Mutational analysis of an antibody Fv designed against a molybdopterin synthase sulfur carrier subunit

The target, a molybdopterin synthase sulfur carrier subunit from Bacillaceae, has the sequence: MITLLFFAYLKEAIGKERLQLDASSMTVKELKQQLVSDYGFDLQHVMVAVNEEYATDDRVLQAGDIVAFIPPVSGG

The starting Fv has these heavy and light chains: VH: DVQLQESGPSLVKPSQTLSLTCSVTGDSVTSGLWSWIRKFPGNRLEYMGFVKYDGSTNYNPSLKSRISITRDTSKNQYYLDLNSVTTEDTATYYCANLAKAYWGQGTLVTVSA VL: DIVLTQSPATLSVTPGNSVSLSCRASQSVDTNLHWYQQKSHESPRLLIKYVKTLESGIPSRFSGSGSGTDFTLSINSVETEDFGMYFCQQRPGGSITFGGGTKLEIK

A model of the two together, with the target as the first chain:
């Protein structure tokens, strides 16, 4: 099981700030694709952190990982 | 518990607009994707379209000239309008949130003179 | 548009035997392939999401496999409650399509 944390407009769009998901052995890229498919998010510019460290799309997720989705701050 | 309930006419005349309402309880239409699916006689399922959490829409290209899906967040409802119907639009219409696996019970709409 | 072709159209089976249902996509859908069951007078019921992940409450006799264009739903030891229609669906963030269905019936 992994924990997803959502911030800013993502939290509002999903209606929750966290989800539990069985996504171990999945890459960050695959997880993003499922979230786009399920919720219609645009994640192209969203930063992903795994266990408080920024992660690339190739990062393989493990049980107990905490994955945070951090949208960009808009300057205007 | 989350419930989706379709409502609207069961009989529509050809060339009229078919209008249906999906009432959602237990979740918010501002969260996720809210779809309309129909099942024709003979058990063929067809995706019609959805409205997103931000109000934007996606439509089946085969219906794009005739379909409109809207929502009213204050009533927690979303709607289907299908213009210029023919007898080939006779089907059971479902509202659904596919990702969350919520489905309404379906409502049969017959298009007949 | 992505076309999903299901085979066979009808599958007759004696309860207790195992079956496999096929879904073939006209182009790759990666792992964005889902399976539904629909019994008479009921709404569709999600069985399996993303090829192989069982939806909560679905018996473990159901399993899914495949990737890309070829997908299989397997039912190990069919029970009488399993008879009905089975549909595959793809939904990669846009155009959503269903297969034509397989009717599972008692032999």
């Amino acid at each position: 099981m992994i924990t997803l944390l959502f911030f800013a407009y993502l939290k509002e769009a999903i209606g929750k700030e966290r989800l539990q998901l069985d996504a171990s052995s999945m890459t960050v890229k695959e997880l993003k694709q499922q979230l786009v498919s399920d919720y219609g998010f645009d994640l192209q510019h969203v930063m992903v952190a795994v266990n408080e460290e920024y992660a690339t799309d190739d990062r393989v997720l493990q049980a107990g990982d905490i994955v945070a989705f951090i949208p960009p701050v808009s300057g205007g | 518990d989350v419930q989706l309930q379709e409502s609207g006419p069961s009989l529509v005349k050809p060339s009229q607009t078919l209008s249906l309402t999906c009432s959602v309880t237990g979740d918010s239409v501002t969260s996720g994707l809210w779809s309309w699916i129909r099942k024709f006689p003979g058990n063929r399922l067809e995706y019609m379209g959805f409205v997103k959490y931000d109000g934007s829409t996606n439509y089946n290209p085969s219906l794009k000239s005739r379909i409109s899906i809207t929502r009213d967040t204050s009533k927690n409802q979303y709607y289907l309008d299908l213009n210029s119907v023919t007898t080939e639009d006779t089907a059971t219409y479902y509202c659904a949130n596919l990702a969350k696996a919520y489905w309404g019970q379906g409502t049969l709409v017959t298009v007949s003179a | 548009d992505i076309v999903l072709t299901q085979s066979p159209a009808t599958l007759s089976v004696t309860p207790g035997n195992s079956v496999s249902l096929s879904c073939r996509a006209s182009q790759s859908v990666d792992t964005n392939l889902h399976w539904y069951q629909q019994k008479s007078h009921e709404s569709p019921r999600l069985l399996i999401k993303y090829v192989k992940t069982l939806e909560s409450g679905i018996p473990s006799r159901f399993s899914g496999s495949g990737s890309g264009t070829d997908f299989t739903l397997s039912i190990n030891s069919v029970e009488t409650e399993d008879f009905g229609m089975y549909f595959c669906q793809q939904r990669p963030g846009g155009s959503i399509t269903f297969g034509g269905g397989t009717k599972l019936e008692i032999k």

Residues are numbered sequentially along each chain, not by an antibody convention, and antibody residues are marked heavy or light. All structures and binding effects described here are computed rather than measured.

The site comprises two helical stretches of the target, E12 to I14 and K29 to Y39, with the adjoining loop residues G15 and G40 to D42. Initially, heavy S31, G32 and K52 hydrogen-bond to the backbone of target I14, A13 and G40, respectively. Heavy L33 lies against target D38, Y39 and G40, heavy Y53 against target A13 and F41, and heavy A99 against target D38. Light Y50 hydrogen-bonds to target D38 and the Q34 backbone, while light R91 bonds to target S37 and forms a salt bridge with D38. Each variant is made from, and compared with, the best design so far, termed the template.

1. With heavy A99→G, predicted binding improves relative to the starting design. The alanine in CDR-H3 rests against target D38, which glycine only grazes. Heavy K100 gains contact with target Y39, while heavy Y53 leaves target F41. Removing the methyl group may let the loop settle closer to the helix. This variant becomes the template.

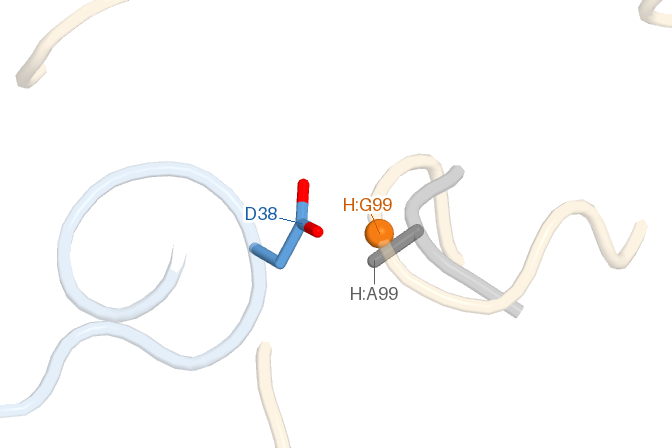
Heavy A99→G beside target D38, with the old side chain in gray, the new one in orange and target residues in blue. The close-ups each come from a single predicted structure, whose polar contacts are dashed; the text counts only contacts that most of the models share.

2. When heavy S31→K is tried, modelled binding holds about steady. Serine's hydrogen bond to the target I14 backbone gives way to lysine's contacts with target A13, I14 and G15, and heavy Y53 regains target F41. The added surface seems roughly to offset the lost bond. The template is unchanged.

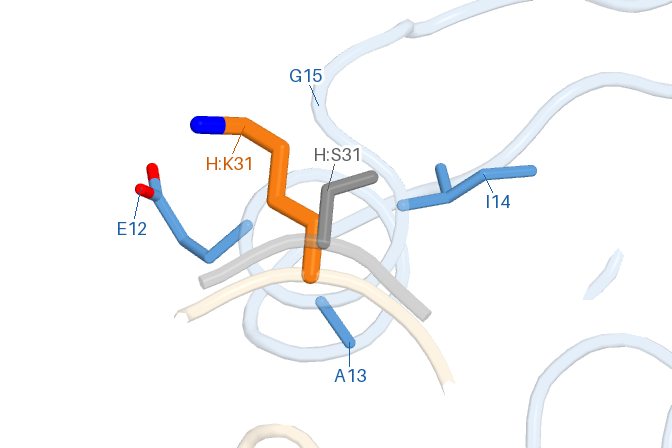
Heavy S31→K with target E12, A13, I14 and G15.

3. The variant with heavy G32→M and K52→S is set against the template, and its predicted binding is far inferior. It cannot be placed reliably on the target, so its contacts are unknown. Serine is probably too short to keep lysine's bond to the target G40 backbone, although the two mutations are not separated here. Both are discarded.

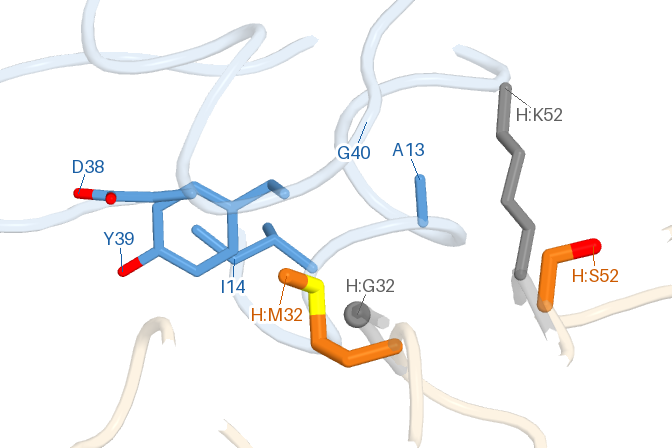
Heavy G32→M and K52→S, overlaid on the template's pose, with target A13, I14 and D38 to G40.

4. Heavy L33→I with G99→F greatly weakens predicted binding, and no dependable complex emerges. The first mutation rearranges a hydrophobic side chain lying against target Y39 and G40. The second puts a ring beside target D38, where even alanine is less favored than glycine, so crowding is a plausible cause. The template is retained.

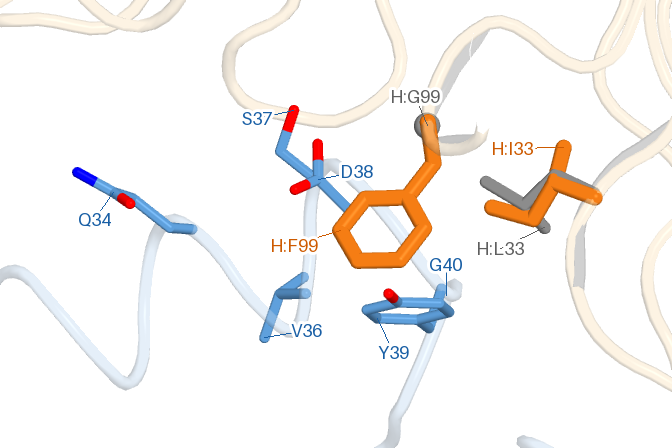
Heavy L33→I and G99→F, overlaid on the template's pose, with target Q34 and V36 to G40.

5. The predicted effect of heavy G32→I is weaker binding. Isoleucine reaches target Y39, and heavy Y53 regains target F41, but the backbone hydrogen bond from heavy position 32 to target A13 is lost. So are the bond from heavy S31 to target I14 and the contact of heavy K100 with target Y39. Branching so near the backbone may distort CDR-H1. The mutation is dropped.

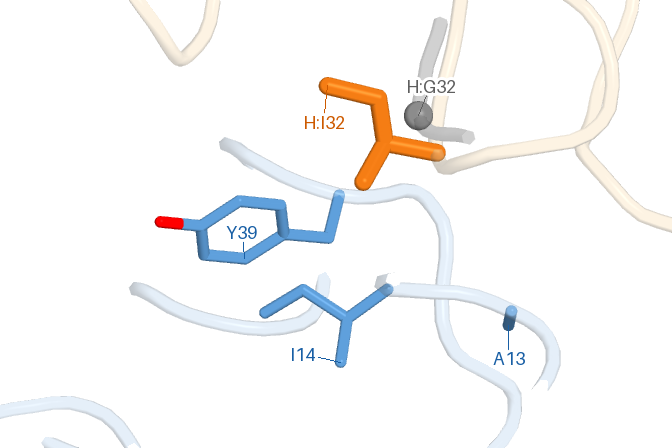
Heavy G32→I with target A13, I14 and Y39.

6. With heavy S31→G and light R91→L, predicted binding deteriorates sharply, leaving no credible docked structure. Glycine removes the hydroxyl at the contact with target I14, and leucine cannot reproduce arginine's side-chain bonds to target S37 or its salt bridge with D38. Since heavy S31 can be replaced by lysine without evident cost, the arginine is the likelier loss. Neither mutation is kept.

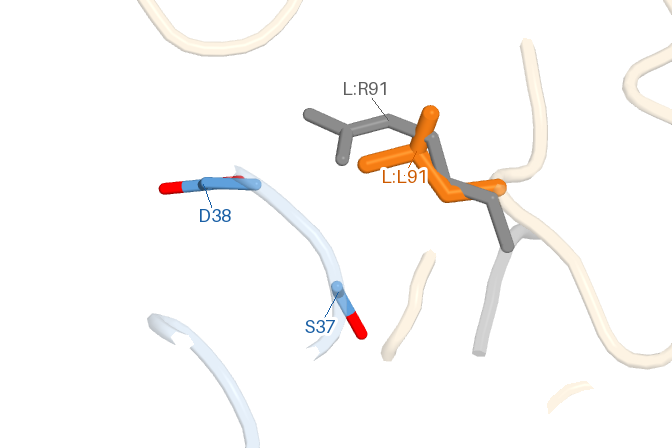
Light R91→L with target S37 and D38.

7. When heavy L33→A and light R91→M are tried, modelled binding drops steeply and the Fv's placement becomes uncertain. Alanine offers less surface to target Y39 and G40, while methionine has much of arginine's length but no charge to pair with target D38. Either deficit could be responsible. The template stands.

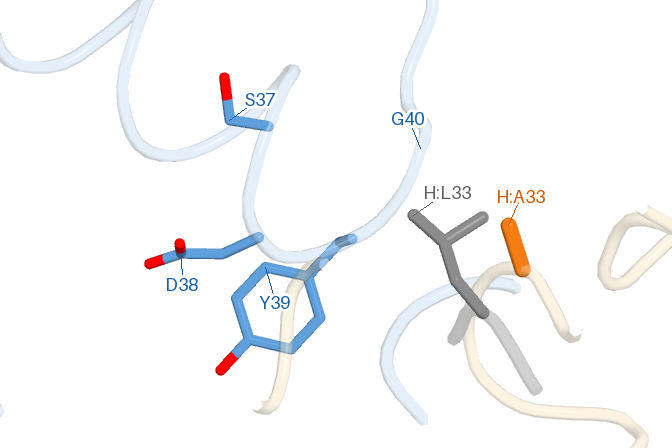
Heavy L33→A with target S37 to G40.

8. The variant with heavy S31→R and L33→I proves superior to the template in predicted binding. Arginine exchanges serine's hydrogen bond for contacts with target A13, I14 and G15, while isoleucine keeps leucine's contacts with target Y39 and G40. Lysine makes the same exchange in variant 2 without benefit, so the contacts do not explain the gain. Both mutations are carried forward, and the tolerance of isoleucine points to heavy G99→F as the difficulty in variant 4.

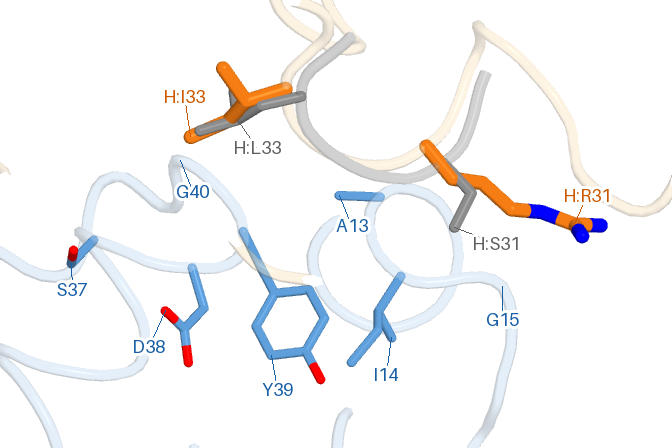
Heavy S31→R and L33→I with target A13 to G15 and S37 to G40.

9. Heavy G99→I with K100→A severely weakens predicted binding, and the model finds no convincing arrangement. Isoleucine adds bulk next to target D38, and alanine removes the long side chain touching target Y39. The result again suggests little room at heavy position 99, though the lysine may also matter. The pair is set aside.

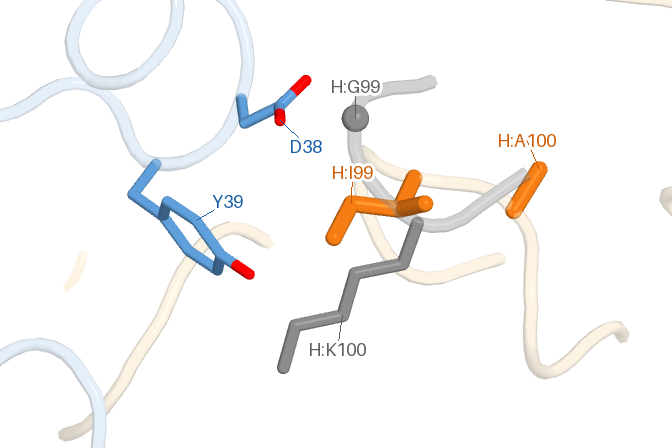
Heavy G99→I and K100→A with target D38 and Y39.

10. The expected effect of heavy I33→V with Y53→H is weaker binding. Valine retains target Y39 but no longer reaches G40. Histidine keeps tyrosine's contact with target G40 and adds a bond to its backbone, yet neither it nor heavy R31 now touches target A13. The new bond apparently does not repay the surface lost with two smaller side chains. The template is unchanged.

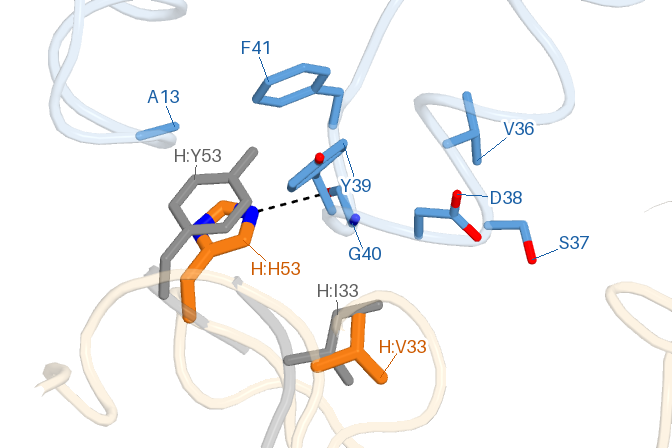
Heavy I33→V and Y53→H with target A13 and V36 to F41.

11. With light P92→F and G93→N, predicted binding improves. Proline lies against target S37, whereas phenylalanine merely brushes target Q33, and light position 93 has no stable contact before or after. Elsewhere, light D30 and N32 gain hydrogen bonds to target Q33, while heavy K100 largely leaves target Y39 and light R91 loses its bond to the target S37 backbone. The benefit may be indirect, with an altered CDR-L3 letting CDR-L1 engage. Both mutations enter the template.

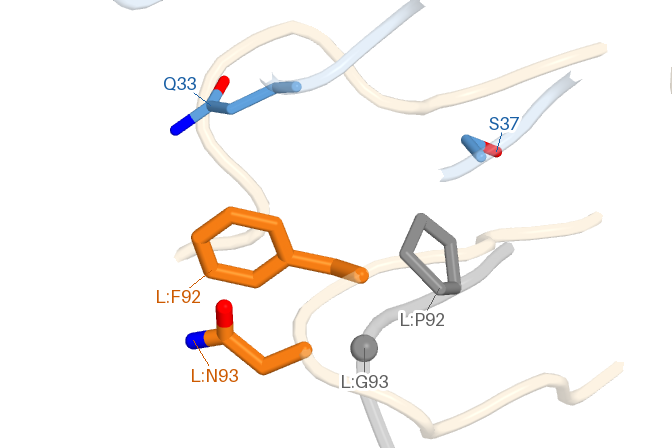
Light P92→F and G93→N with target Q33 and S37.

12. When heavy K100→S and light Y50→D are tried, modelled binding falls sharply and no trustworthy complex remains. The lysine by now scarcely meets target Y39, but the tyrosine both covers and hydrogen-bonds to target Q34 and D38. Aspartate removes that ring and brings a negative charge near target D38, making it the more probable cause. Neither is adopted.

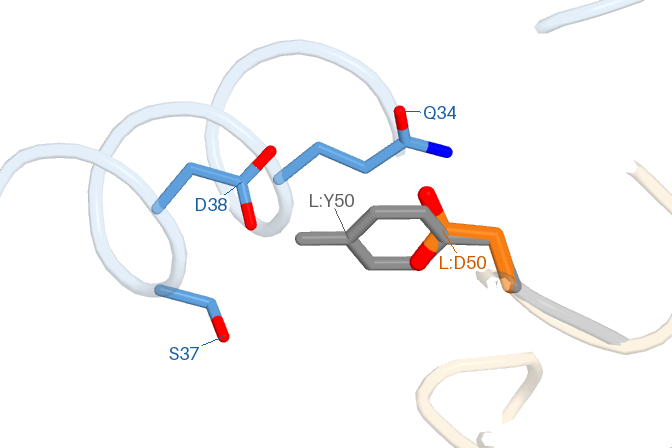
Light Y50→D, overlaid on the template's pose, with target Q34, S37 and D38.

13. The variant with heavy G32→M and D54→N is compared with the template, and its predicted binding is superior. Methionine reaches target Y39 while preserving the backbone bond to target A13, perhaps because, unlike isoleucine, it is unbranched. Heavy Y53 gains target E12. Heavy position 54 makes no stable contact, but removing its charge could ease the approach to an acidic site, so the credit cannot be assigned. Both mutations are kept, and heavy K52→S becomes the main suspect in variant 3.

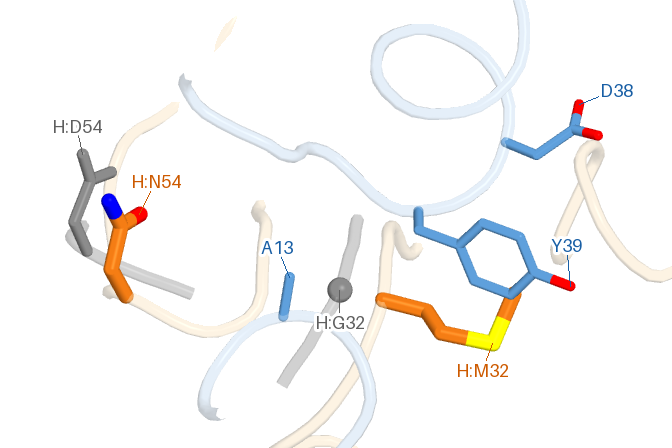
Heavy G32→M and D54→N with target A13, D38 and Y39.

14. Heavy I33→F with light N32→L weakens predicted binding. Phenylalanine extends isoleucine's contacts to target S37 and D38, and light Y50 and R91 also engage target S37 more fully. However, heavy Y53 loses target E12 and G40, and leucine touches target Q33 without asparagine's hydrogen bond. The ring may displace its neighbor, or the lost bond may dominate. The template is retained.

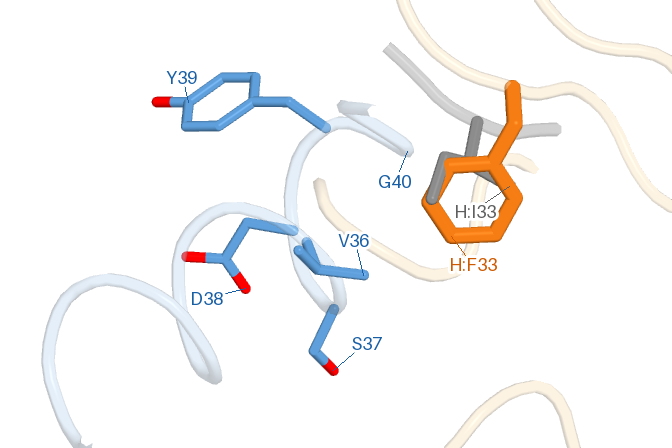
Heavy I33→F with target V36 to G40.

15. The predicted effect of heavy R31→N with I33→N is much weaker binding, with the complex left poorly defined. One asparagine shortens the side chain lying along target I14 and G15. The other puts a polar amide against target Y39 and G40, where a hydrophobic group probably suits better. Both are discarded.

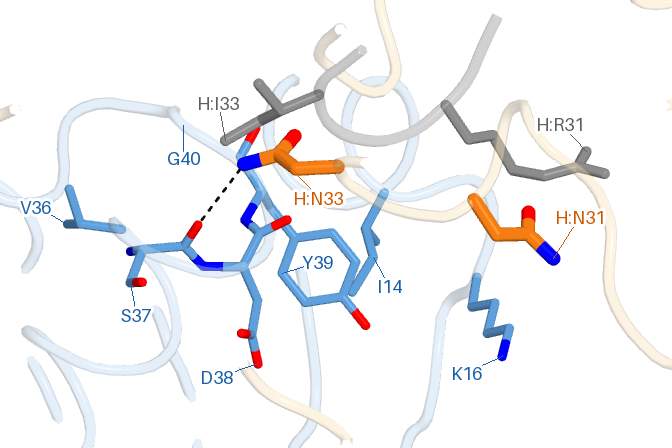
Heavy R31→N and I33→N with target I14, K16 and V36 to G40.

16. With light Y50→W and R91→K, predicted binding deteriorates greatly. Tryptophan lies against target Q33, Q34 and S37 without tyrosine's hydrogen bonds, and lysine bonds to target S37 but forms no salt bridge. Target D38 thus loses both light-chain partners, which may explain why these seemingly conservative mutations cost so much. Heavy Y53 also leaves target E12, and light N32 loses its bond to target Q33. The template stands.

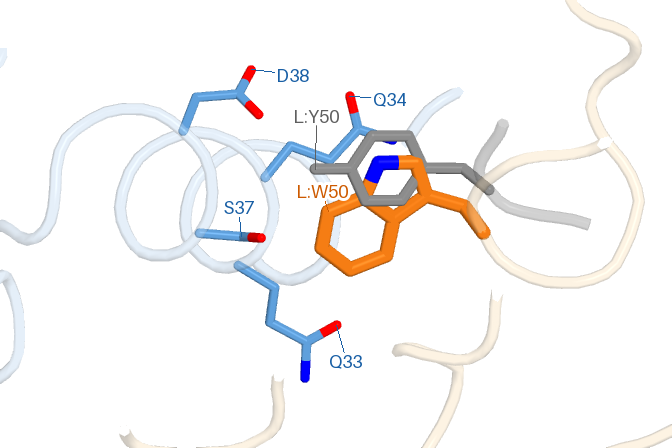
Light Y50→W with target Q33, Q34, S37 and D38.

17. When light D30→L is tried, modelled binding drops. Leucine cannot accept aspartate's hydrogen bond from target Q33 and hardly contacts it. Light N32 loses its own bond to that glutamine, suggesting that the two polar residues act together. A new contact between heavy K52 and target G40 does not compensate, and the mutation is dropped.

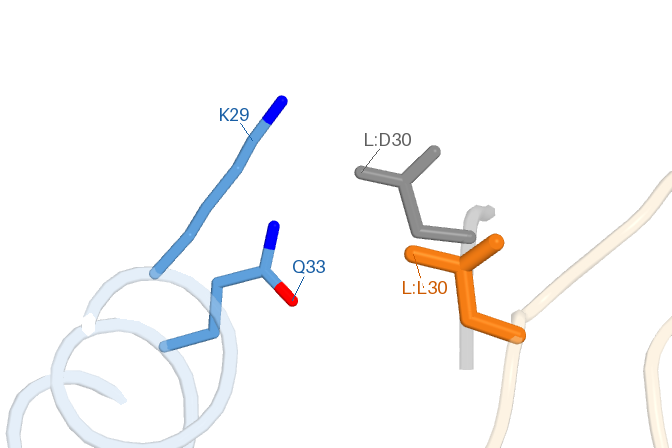
Light D30→L with target K29 and Q33.

18. The light Y50→R variant is set against the template, and its predicted binding is far inferior. Although arginine might seem a natural partner for target D38, it touches only target Q34 and makes neither of tyrosine's hydrogen bonds. Light R91 also loses its bond to target S37. The ring and hydroxyl appear to supply a geometry that charge cannot replace, so the template is kept.

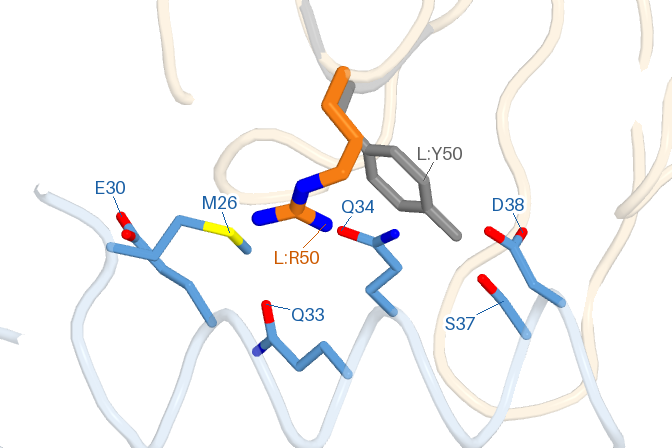
Light Y50→R with target M26, E30, Q33, Q34, S37 and D38.

The best design overall is variant 13, which has a confidently modelled interface and is predicted to bind far better than the starting Fv. It carries heavy S31→R, G32→M, L33→I, D54→N and A99→G, with light P92→F and G93→N.

Its sequence is: VH: DVQLQESGPSLVKPSQTLSLTCSVTGDSVTRMIWSWIRKFPGNRLEYMGFVKYNGSTNYNPSLKSRISITRDTSKNQYYLDLNSVTTEDTATYYCANLGKAYWGQGTLVTVSA VL: DIVLTQSPATLSVTPGNSVSLSCRASQSVDTNLHWYQQKSHESPRLLIKYVKTLESGIPSRFSGSGSGTDFTLSINSVETEDFGMYFCQQRFNGSITFGGGTKLEIK

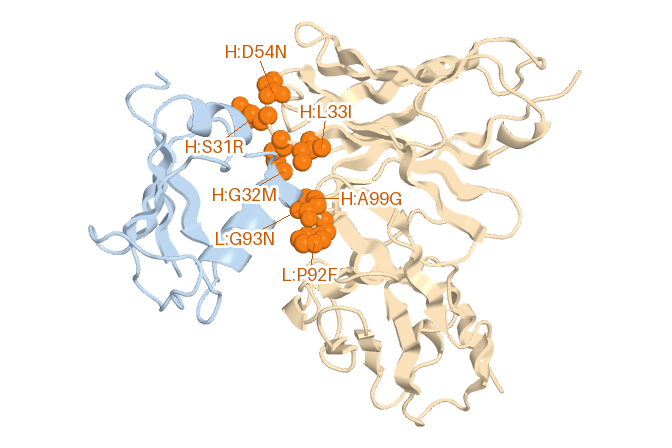
The whole final complex, with the target in pale blue, the Fv in pale orange and side chains that differ from the start as orange spheres.

On the light chain, the predictions favor precise polar pairing with the target helix. Tyrosine at position 50 serves target Q34 and D38, arginine at 91 serves target S37 and D38, and aspartate at 30 and asparagine at 32 bond to target Q33. Phenylalanine and asparagine at light 92 and 93 may support this arrangement indirectly. The evidence is most direct for light Y50 and D30, which are each mutated alone.

On the heavy chain, the predictions favor a medium-sized aliphatic residue at 33 and an unbranched one at 32 around target Y39, with the backbone bond to target A13 intact. They also favor lysine at 52 for the target G40 backbone, tyrosine at 53 over target E12, A13 and G40, and glycine at 99 beside target D38. Arginine at 31, along target I14 and G15, and asparagine at 54 belong to improved variants but are never tested alone.

The changes to avoid, by these predictions and allowing that most come in pairs, are bulk at heavy 99, branching near the backbone at heavy 32, small, polar or aromatic residues at heavy 33, and any substitution that removes the polar partners of target Q33 or D38.